The target is the SOS cell division inhibitor from an unclassified Marinobacter.

Target sequence: MPLTLEKLDDLNDELRQALVAENWSGFSDLNSLIQPAVEGVMTSLRAGEVSPEAVQERLETLQSLCLEAQGGAERTREEARAALKDIQRNQQATRAYHNVQGGPAG

Starting nanobody: QVQLVESGGGLVQAGGSLRLSCAVSGRTDSVKVSGWFRQAPGKEREFVATIFKLSGVTLYADSVKGRFTISRDTAKNMVFLQMNSLKIEDTALYYCAVIVRSGYDTPTDPDDYDYWGQGTQVTVSS

This is the structural model for those sequences.
């Protein structure tokens, strides 16, 4: 197996591990390796050293991992936003209970 | 094919330090994950630490966090385990191991590791 394909496989493996662990900073650090890895396999493809099918399979895996990571990071931010809204709603309801039950006196 | 040889084990007093070394030879460019495991008498082999090839991210068992550090020298094909603040319960046979296959699942599971060293004994006395 050409070194460029192996490097892309290594990258895909570590991206998947970061995704499973929800290690977004680790995933982000690996992002800088994506462009060089893709350029490497495309160079091997142009040189006839690898098949288009082998390259396509790995690029599809990479794309899937990146899309899932984007969704996961967005879901985490959405969950925090929803929790904050719920907390605020309960704080307002608590104040309303004080007002209905006699306001400041009790 | 990858071969692993551990060294640096020995007898040490509690609170002391040891540095384990793992010399990796053969198809060293195929190594994707390096890890340390240990086995005390009568117990199963347990995860200690692991380091990923590309990211250099490290994982540690809860029992060793803050005391042990995994590191590597890629130019020399060496993997290290610095063990500080050693405790009697750290007494075990320590193994270096590597994953070389793609698509590994759980880098903390010994069953995912492809090649193993023979182990080096660490004995911590009071």
């Amino acid at each position: 197996m050409p070194l460029t394909l192996e490097k892309l496989d290594d990258l895909n493996d570590e991206l998947r591990q970061a995704l499973v662990a929800e290690n977004w900073s680790g995933f982000s650090d690996l992002n800088s390796l994506i462009q060089p890895a893709v350029e490497g396999v495309m160079t091997s493809l142009r040189a006839g050293e690898v098949s288009p099918e082998a390259v396509q399979e790995r690029l599809e895996t990479l794309q899937s991992l990146c899309l899932e990571a984007q969704g996961g990071a967005e879901r985490t931010r959405e969950e925090a936003r929803a929790a904050l809204k719920d907390i605020q709603r309960n704080q307002q309801a608590t104040r309303a209970y004080h007002n209905v039950q006699g306001g400041p006196a009790g | 094919q990858v071969q692993l040889v551990e060294s640096g084990g020995g007898l040490v007093q509690a609170g002391g330090s040891l540095r384990l070394s793992c010399a990796v030879s053969g198809r060293t460019d195929s190594v994707k994950v390096s890890g340390w495991f240990r086995q005390a008498p009568g117990k199963e082999r347990e995860f200690v630490a692991t380091i990923f090839k590309l990211s250099g991210v490290t994982l540690y068992a809860d029992s060793v966090k803050g005391r042990f550090t995994i590191s590597r020298d890629t130019a020399k094909n060496m993997v290290f385990l610095q063990m500080n603040s050693l405790k009697i319960e750290d007494t075990a046979l320590y193994y270096c191991a590597v994953i070389v296959r793609s698509g590994y699942d759980t880098p903390t599971d010994p069953d995912d590791y492809d090649y193993w060293g023979q182990g080096t004994q660490v004995t911590v006395s009071s």

Every statement about binding here rests on a computed assessment of predicted structures, not on measurement.

The first step makes Lys32→Arg + Leu54→Tyr in the nanobody. Lys32, in CDR1, forms salt bridges with target Glu6 and Asp10, while Leu54, in CDR2, rests against target Asp10, Leu11, Glu14 and Leu33. The pair is predicted to weaken binding greatly, and no reliable pose emerges. Either larger side chain may fit poorly. The starting design remains the template, the best design so far, on which each step builds.

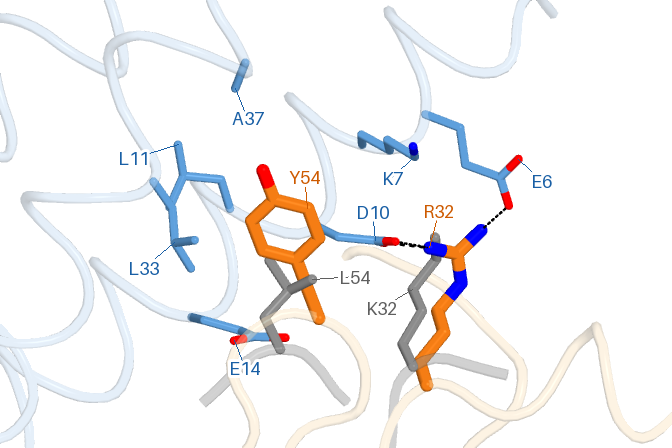
Lys32→Arg + Leu54→Tyr, with old side chains gray, new ones orange, and target residues including Glu6, Asp10, Leu11 and Leu33 blue. Only one of the repeated predictions is pictured each time, with dashes for its possible hydrogen bonds; some don't hold up in repeat predictions, and the text doesn't count them.

Next comes Ser55→Gly + Ser102→Ile. Ser55 hydrogen-bonds to target Glu14 and touches Leu30; Ser102, in CDR3, only grazes target Asp9 and Asp13. Predicted affinity is far lower. The binder's placement becomes uncertain, perhaps for want of the Ser55 hydroxyl, though the two changes cannot be separated.

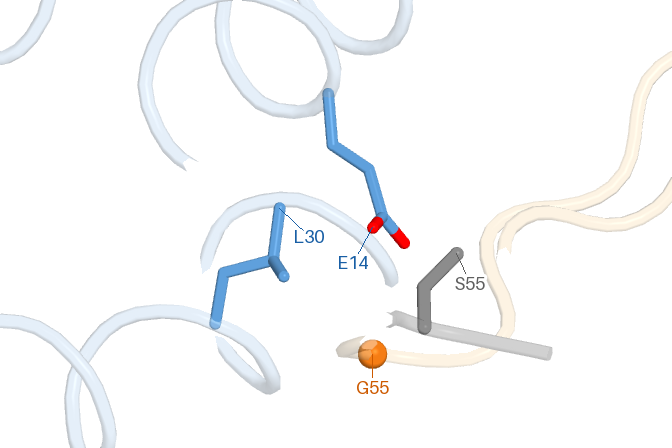
Ser55→Gly beside target Glu14 and Leu30.

Ser30→Thr + Phe52→Asp alters a CDR1 serine that brushes target Glu6 and a CDR2 ring lying on target Glu14 and Gln17. The result is a large predicted loss, with no dependable pose. Trading the ring for a negative charge near Glu14 is a plausible cause.

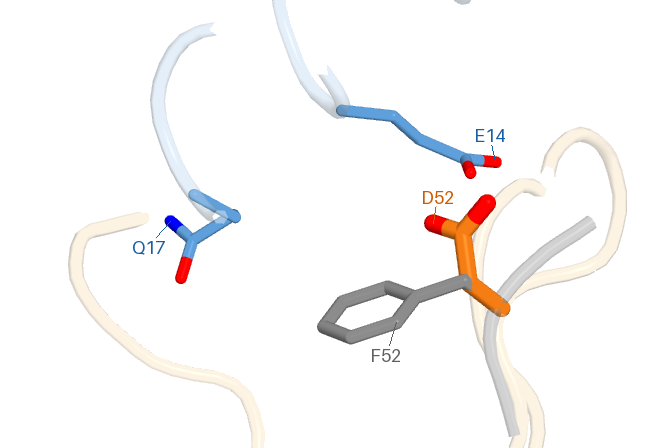
Phe52→Asp, laid onto the template's pose, with target Glu14 and Gln17.

Gly103→Arg adds a side chain where the CDR3 backbone hydrogen-bonds to target Asp13. This change is predicted to strengthen binding. Arginine keeps that bond and forms salt bridges with target Asp9 and Glu57. Binder Ser102 and Asp105 also gain hydrogen bonds. These additions apparently outweigh the like charge of nearby target Arg58 and a lost bridge from binder Lys53 to target Asp10. Arg103 enters the template.

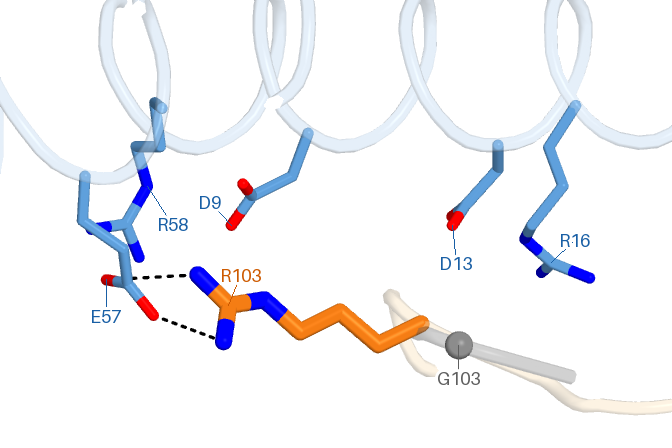
Gly103→Arg among target Asp9, Asp13, Glu57 and Arg58.

Thr106→Ser trims a CDR3 residue that has no lasting target contact. Predicted binding is essentially unchanged. Serine only skims target Gln17, probably too lightly to matter, and the template keeps threonine.

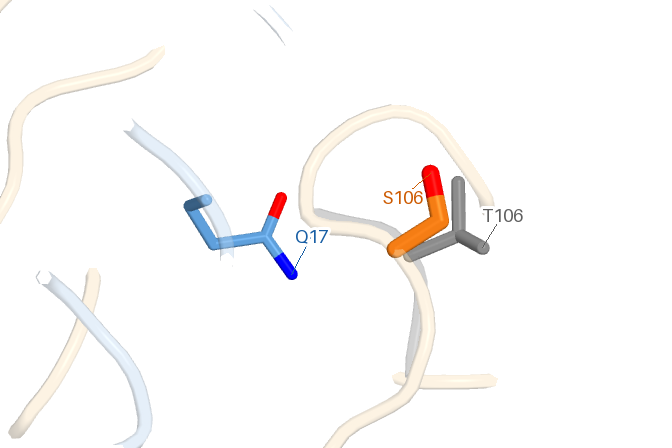
Thr106→Ser near target Gln17.

Asp105→Asn removes the charge from a CDR3 residue with backbone hydrogen bonds to target Arg16 and Gln17. Predicted affinity stays about level. Both bonds persist, suggesting that they do not depend on the charge. The change is not kept.

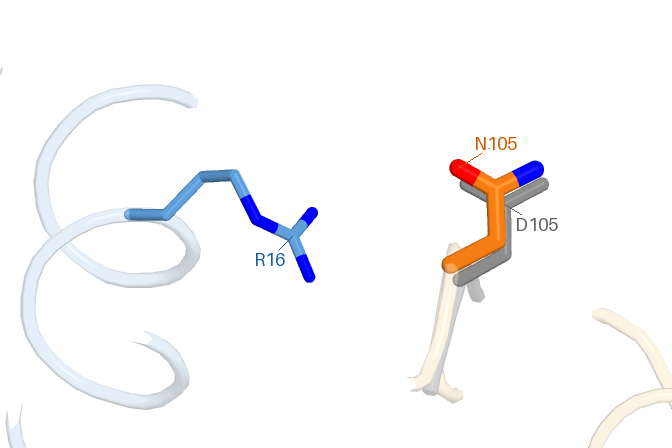
Asp105→Asn beside target Arg16.

Arg103→Glu reverses the charge that pairs with target Asp9 and Glu57. It is predicted to destabilize the complex severely, and the binder has no trustworthy placement. Repulsion from these acids would explain why glutamate fares so poorly where even glycine is tolerated.

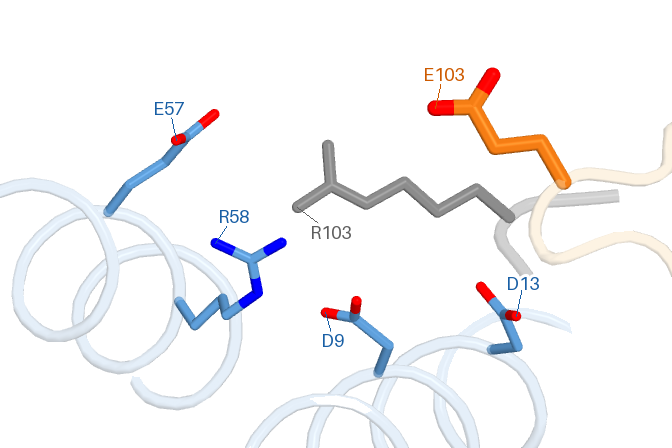
Arg103→Glu with target Asp9, Asp13, Glu57 and Arg58.

Lys32→His + Ser102→Tyr replaces the lysine bridging target Glu6 and Asp10, along with a serine now hydrogen-bonded to that same Asp10. Predicted binding is sharply reduced, with no convincing pose. Histidine, shorter and mostly neutral, probably cannot sustain the bridges, although tyrosine's bulk could also be responsible.

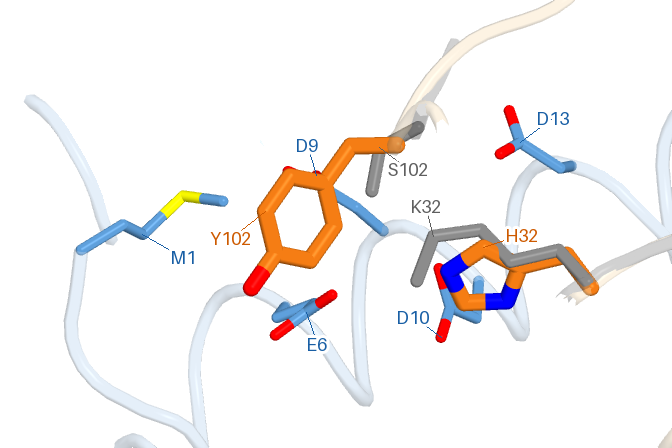
Lys32→His + Ser102→Tyr, laid onto the template's pose, near target Glu6, Asp9, Asp10 and Asp13.

Asp105→Asn + Pro107→Gln revisits the aspartate bonded to target Arg16 and Gln17 and replaces a CDR3 proline resting on Gln17. Together they give a predicted gain. Asn105 keeps its bonds, and Gln107 makes a backbone hydrogen bond with Gln17. In CDR2, Val57, Thr58 and Leu59 now reach target Gly26, Asn23 and Ala21, respectively, while some polar contacts disappear, including the bridge from Arg103 to target Asp9. Since Asn105 alone makes little difference, replacing the rigid proline may be what lets the binder resettle. Both changes join the template.

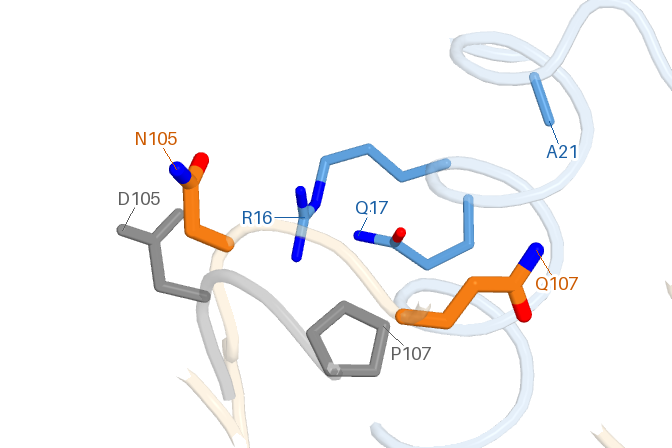
Asp105→Asn + Pro107→Gln with target Arg16, Gln17 and Ala21.

The next step is Leu54→Trp + Tyr104→Phe. Leu54 nestles among target Lys7, Asp10, Leu11, Glu14 and Leu33; Tyr104 lies against target Asp13 and Gln17 and has a backbone hydrogen bond with Arg16. Predicted affinity is much lower. Tryptophan retains most of leucine's contacts, but Phe104 no longer engages the target steadily, and binder Lys32 loses its bridge to target Glu6. Added bulk, the missing hydroxyl or both could be to blame.

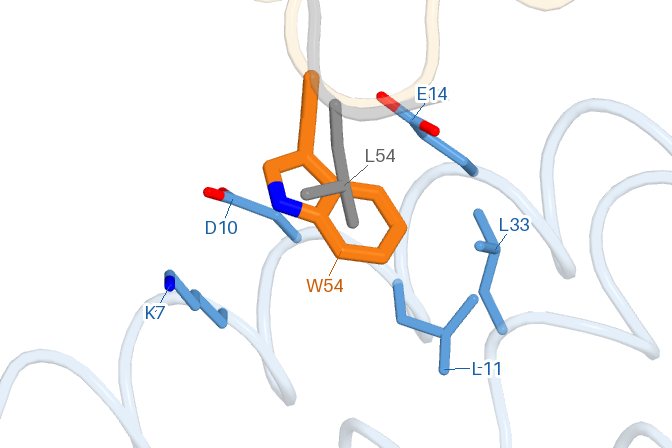
Leu54→Trp amid target Lys7, Asp10, Leu11, Glu14 and Leu33.

Ser55→Val replaces the serine that hydrogen-bonds to target Glu14 and touches Leu30. A large predicted loss follows, leaving the pose unresolved. Valine, like the glycine tried earlier, has no hydroxyl to offer Glu14, and its branching may also crowd the site.

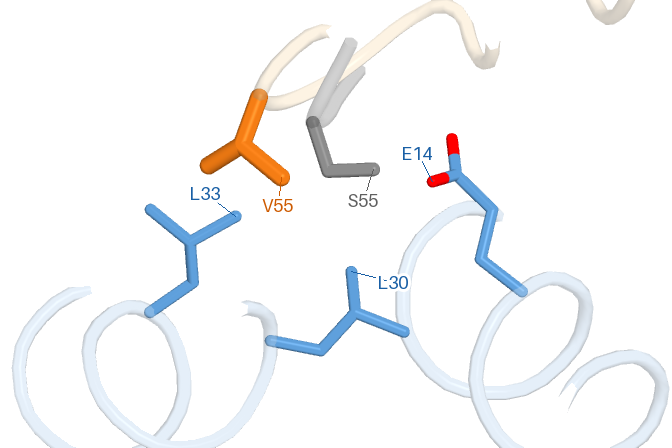
Ser55→Val near target Glu14, Leu30 and Leu33.

Val57→Ser puts a polar group where valine leans on target Gly26 and Leu30. Predicted binding is reduced. Serine makes only glancing contact with target Asn23 and Gly26, and binder Thr58 loses its bond to Asn23. Several earlier polar contacts return, but they seem not to compensate for the nonpolar packing.

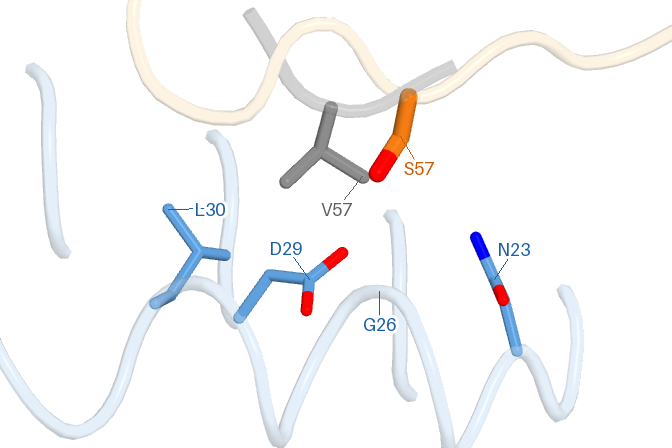
Val57→Ser with target Asn23, Gly26, Asp29 and Leu30.

Phe52→Leu + Gln107→Arg exchanges the ring covering target Glu14 and Gln17, plus the glutamine bonded to Gln17. This pair is predicted to weaken binding. Arg107 touches and hydrogen-bonds to Gln17, but Leu52 reaches only Glu14, and binder Val57, Thr58 and Leu59 all lose contacts. The smaller side chain at 52 may contribute, though this step cannot isolate it.

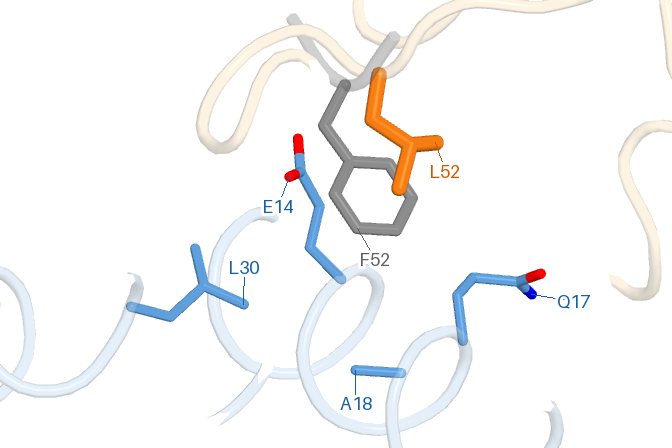
Phe52→Leu with target Glu14, Gln17, Ala18 and Leu30.

Leu54→Phe + Thr58→Ser alters the leucine seated by target Leu11 and Leu33 and the threonine with a backbone hydrogen bond to target Asn23. Predicted affinity falls steeply. Phe54 misses Leu33, Ser58 has no stable contact, and binder Lys32 again parts from target Glu6. The ring may sit awkwardly, but either change could loosen CDR2.

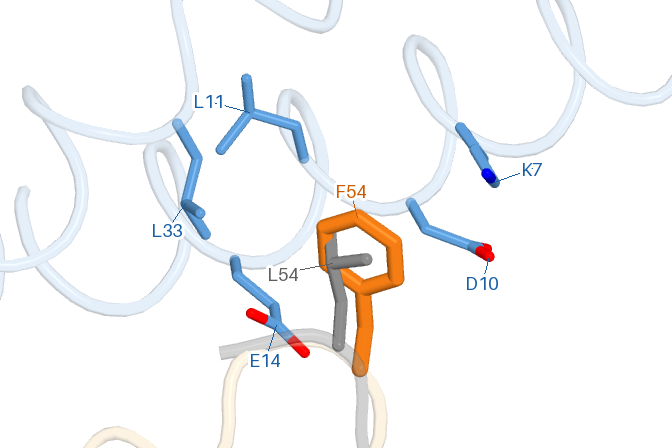
Leu54→Phe among target Lys7, Asp10, Leu11, Glu14 and Leu33.

Leu54→Met changes only the leucine lodged among target Lys7, Asp10, Leu11, Glu14 and Leu33. It is predicted to destabilize the complex. Methionine keeps all of these except Lys7, while binder Ser55 leaves target Leu30 and binder Arg103 loses its bond to target Asp13. Leucine's compact, branched shape seems to matter beyond its hydrophobicity.

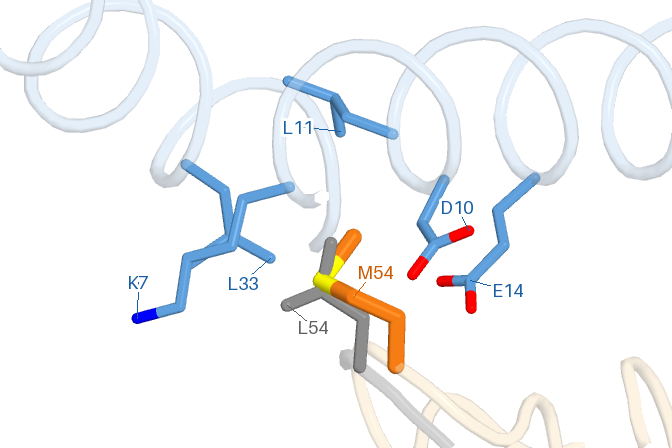
Leu54→Met against target Lys7, Asp10, Leu11, Glu14 and Leu33.

Thr106→Ser is tried on the current template, where the threonine hydrogen-bonds to target Gln17. Predicted binding is improved. Serine hardly meets Gln17, but binder Gln107 now settles against it, possibly because removing a methyl group gives the loop room. A change that is neutral in one background can thus help in another. Ser106 is carried forward.

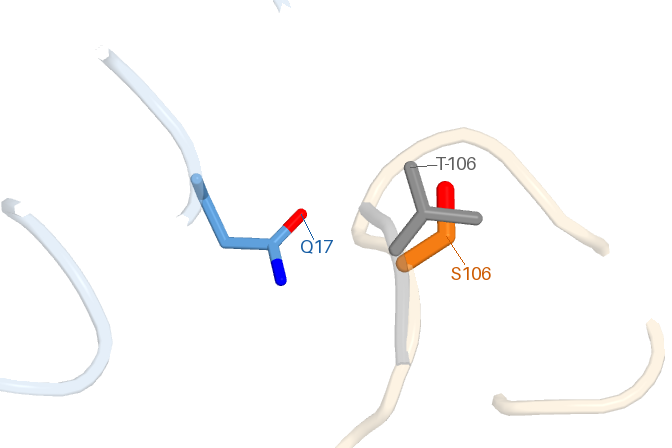
Thr106→Ser beside target Gln17.

Phe52→Leu, now alone, removes the ring spanning target Glu14 and Gln17. Predicted affinity is lower. Leucine again touches only Glu14, and binder Val57 and Thr58 lose their respective contacts with target Gly26 and Asn23. This suggests that the ring both covers Gln17 and helps position the rest of CDR2, so the template keeps it.

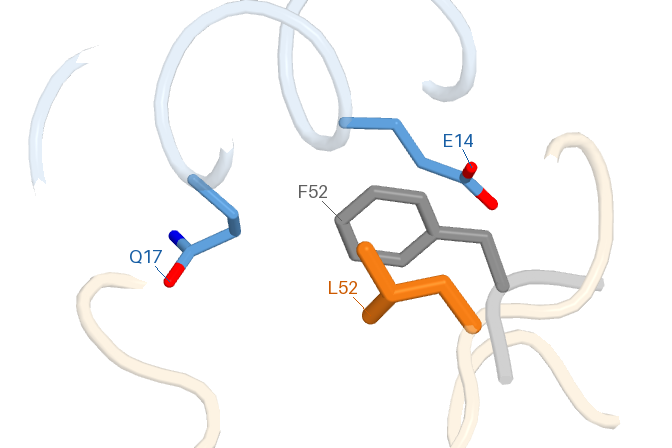
Phe52→Leu next to target Glu14 and Gln17.

The best design overall carries Gly103→Arg + Asp105→Asn + Thr106→Ser + Pro107→Gln, all in CDR3. Its predicted affinity is far higher than the starting nanobody's, and its interface is modelled with confidence.

Final sequence: QVQLVESGGGLVQAGGSLRLSCAVSGRTDSVKVSGWFRQAPGKEREFVATIFKLSGVTLYADSVKGRFTISRDTAKNMVFLQMNSLKIEDTALYYCAVIVRSRYNSQTDPDDYDYWGQGTQVTVSS

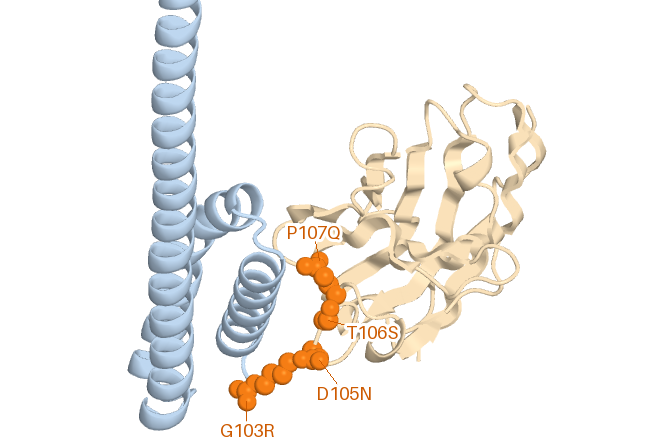
The final complex, with the target pale blue, the binder pale orange, and side chains that differ from the start as orange spheres.

Against this largely helical, acid-rich site, the predictions favor a binder with well-placed positive charges: Lys32 facing target Glu6 and Asp10, and Arg103 facing target Glu57. In CDR2 they favor an aromatic ring at 52 over target Glu14 and Gln17, leucine at 54 against target Leu11 and Leu33, a small hydroxyl side chain at 55 for target Glu14, and nonpolar valine at 57 on target Gly26 and Leu30. Binder Thr58 and Leu59 extend the contact to target Asn23 and Ala21. In CDR3, Tyr104, Asn105 and Gln107 hold the target's Asp13, Arg16 and Gln17 through packing and backbone hydrogen bonds, with serine preferred at 106 in that setting.

The predictions argue against an acid at binder position 103, leucine at 52, methionine at 54, valine at 55 and serine at 57. Aromatic rings at 54 and replacements for Lys32 or Tyr104 also look unfavorable, although that evidence comes only from paired changes.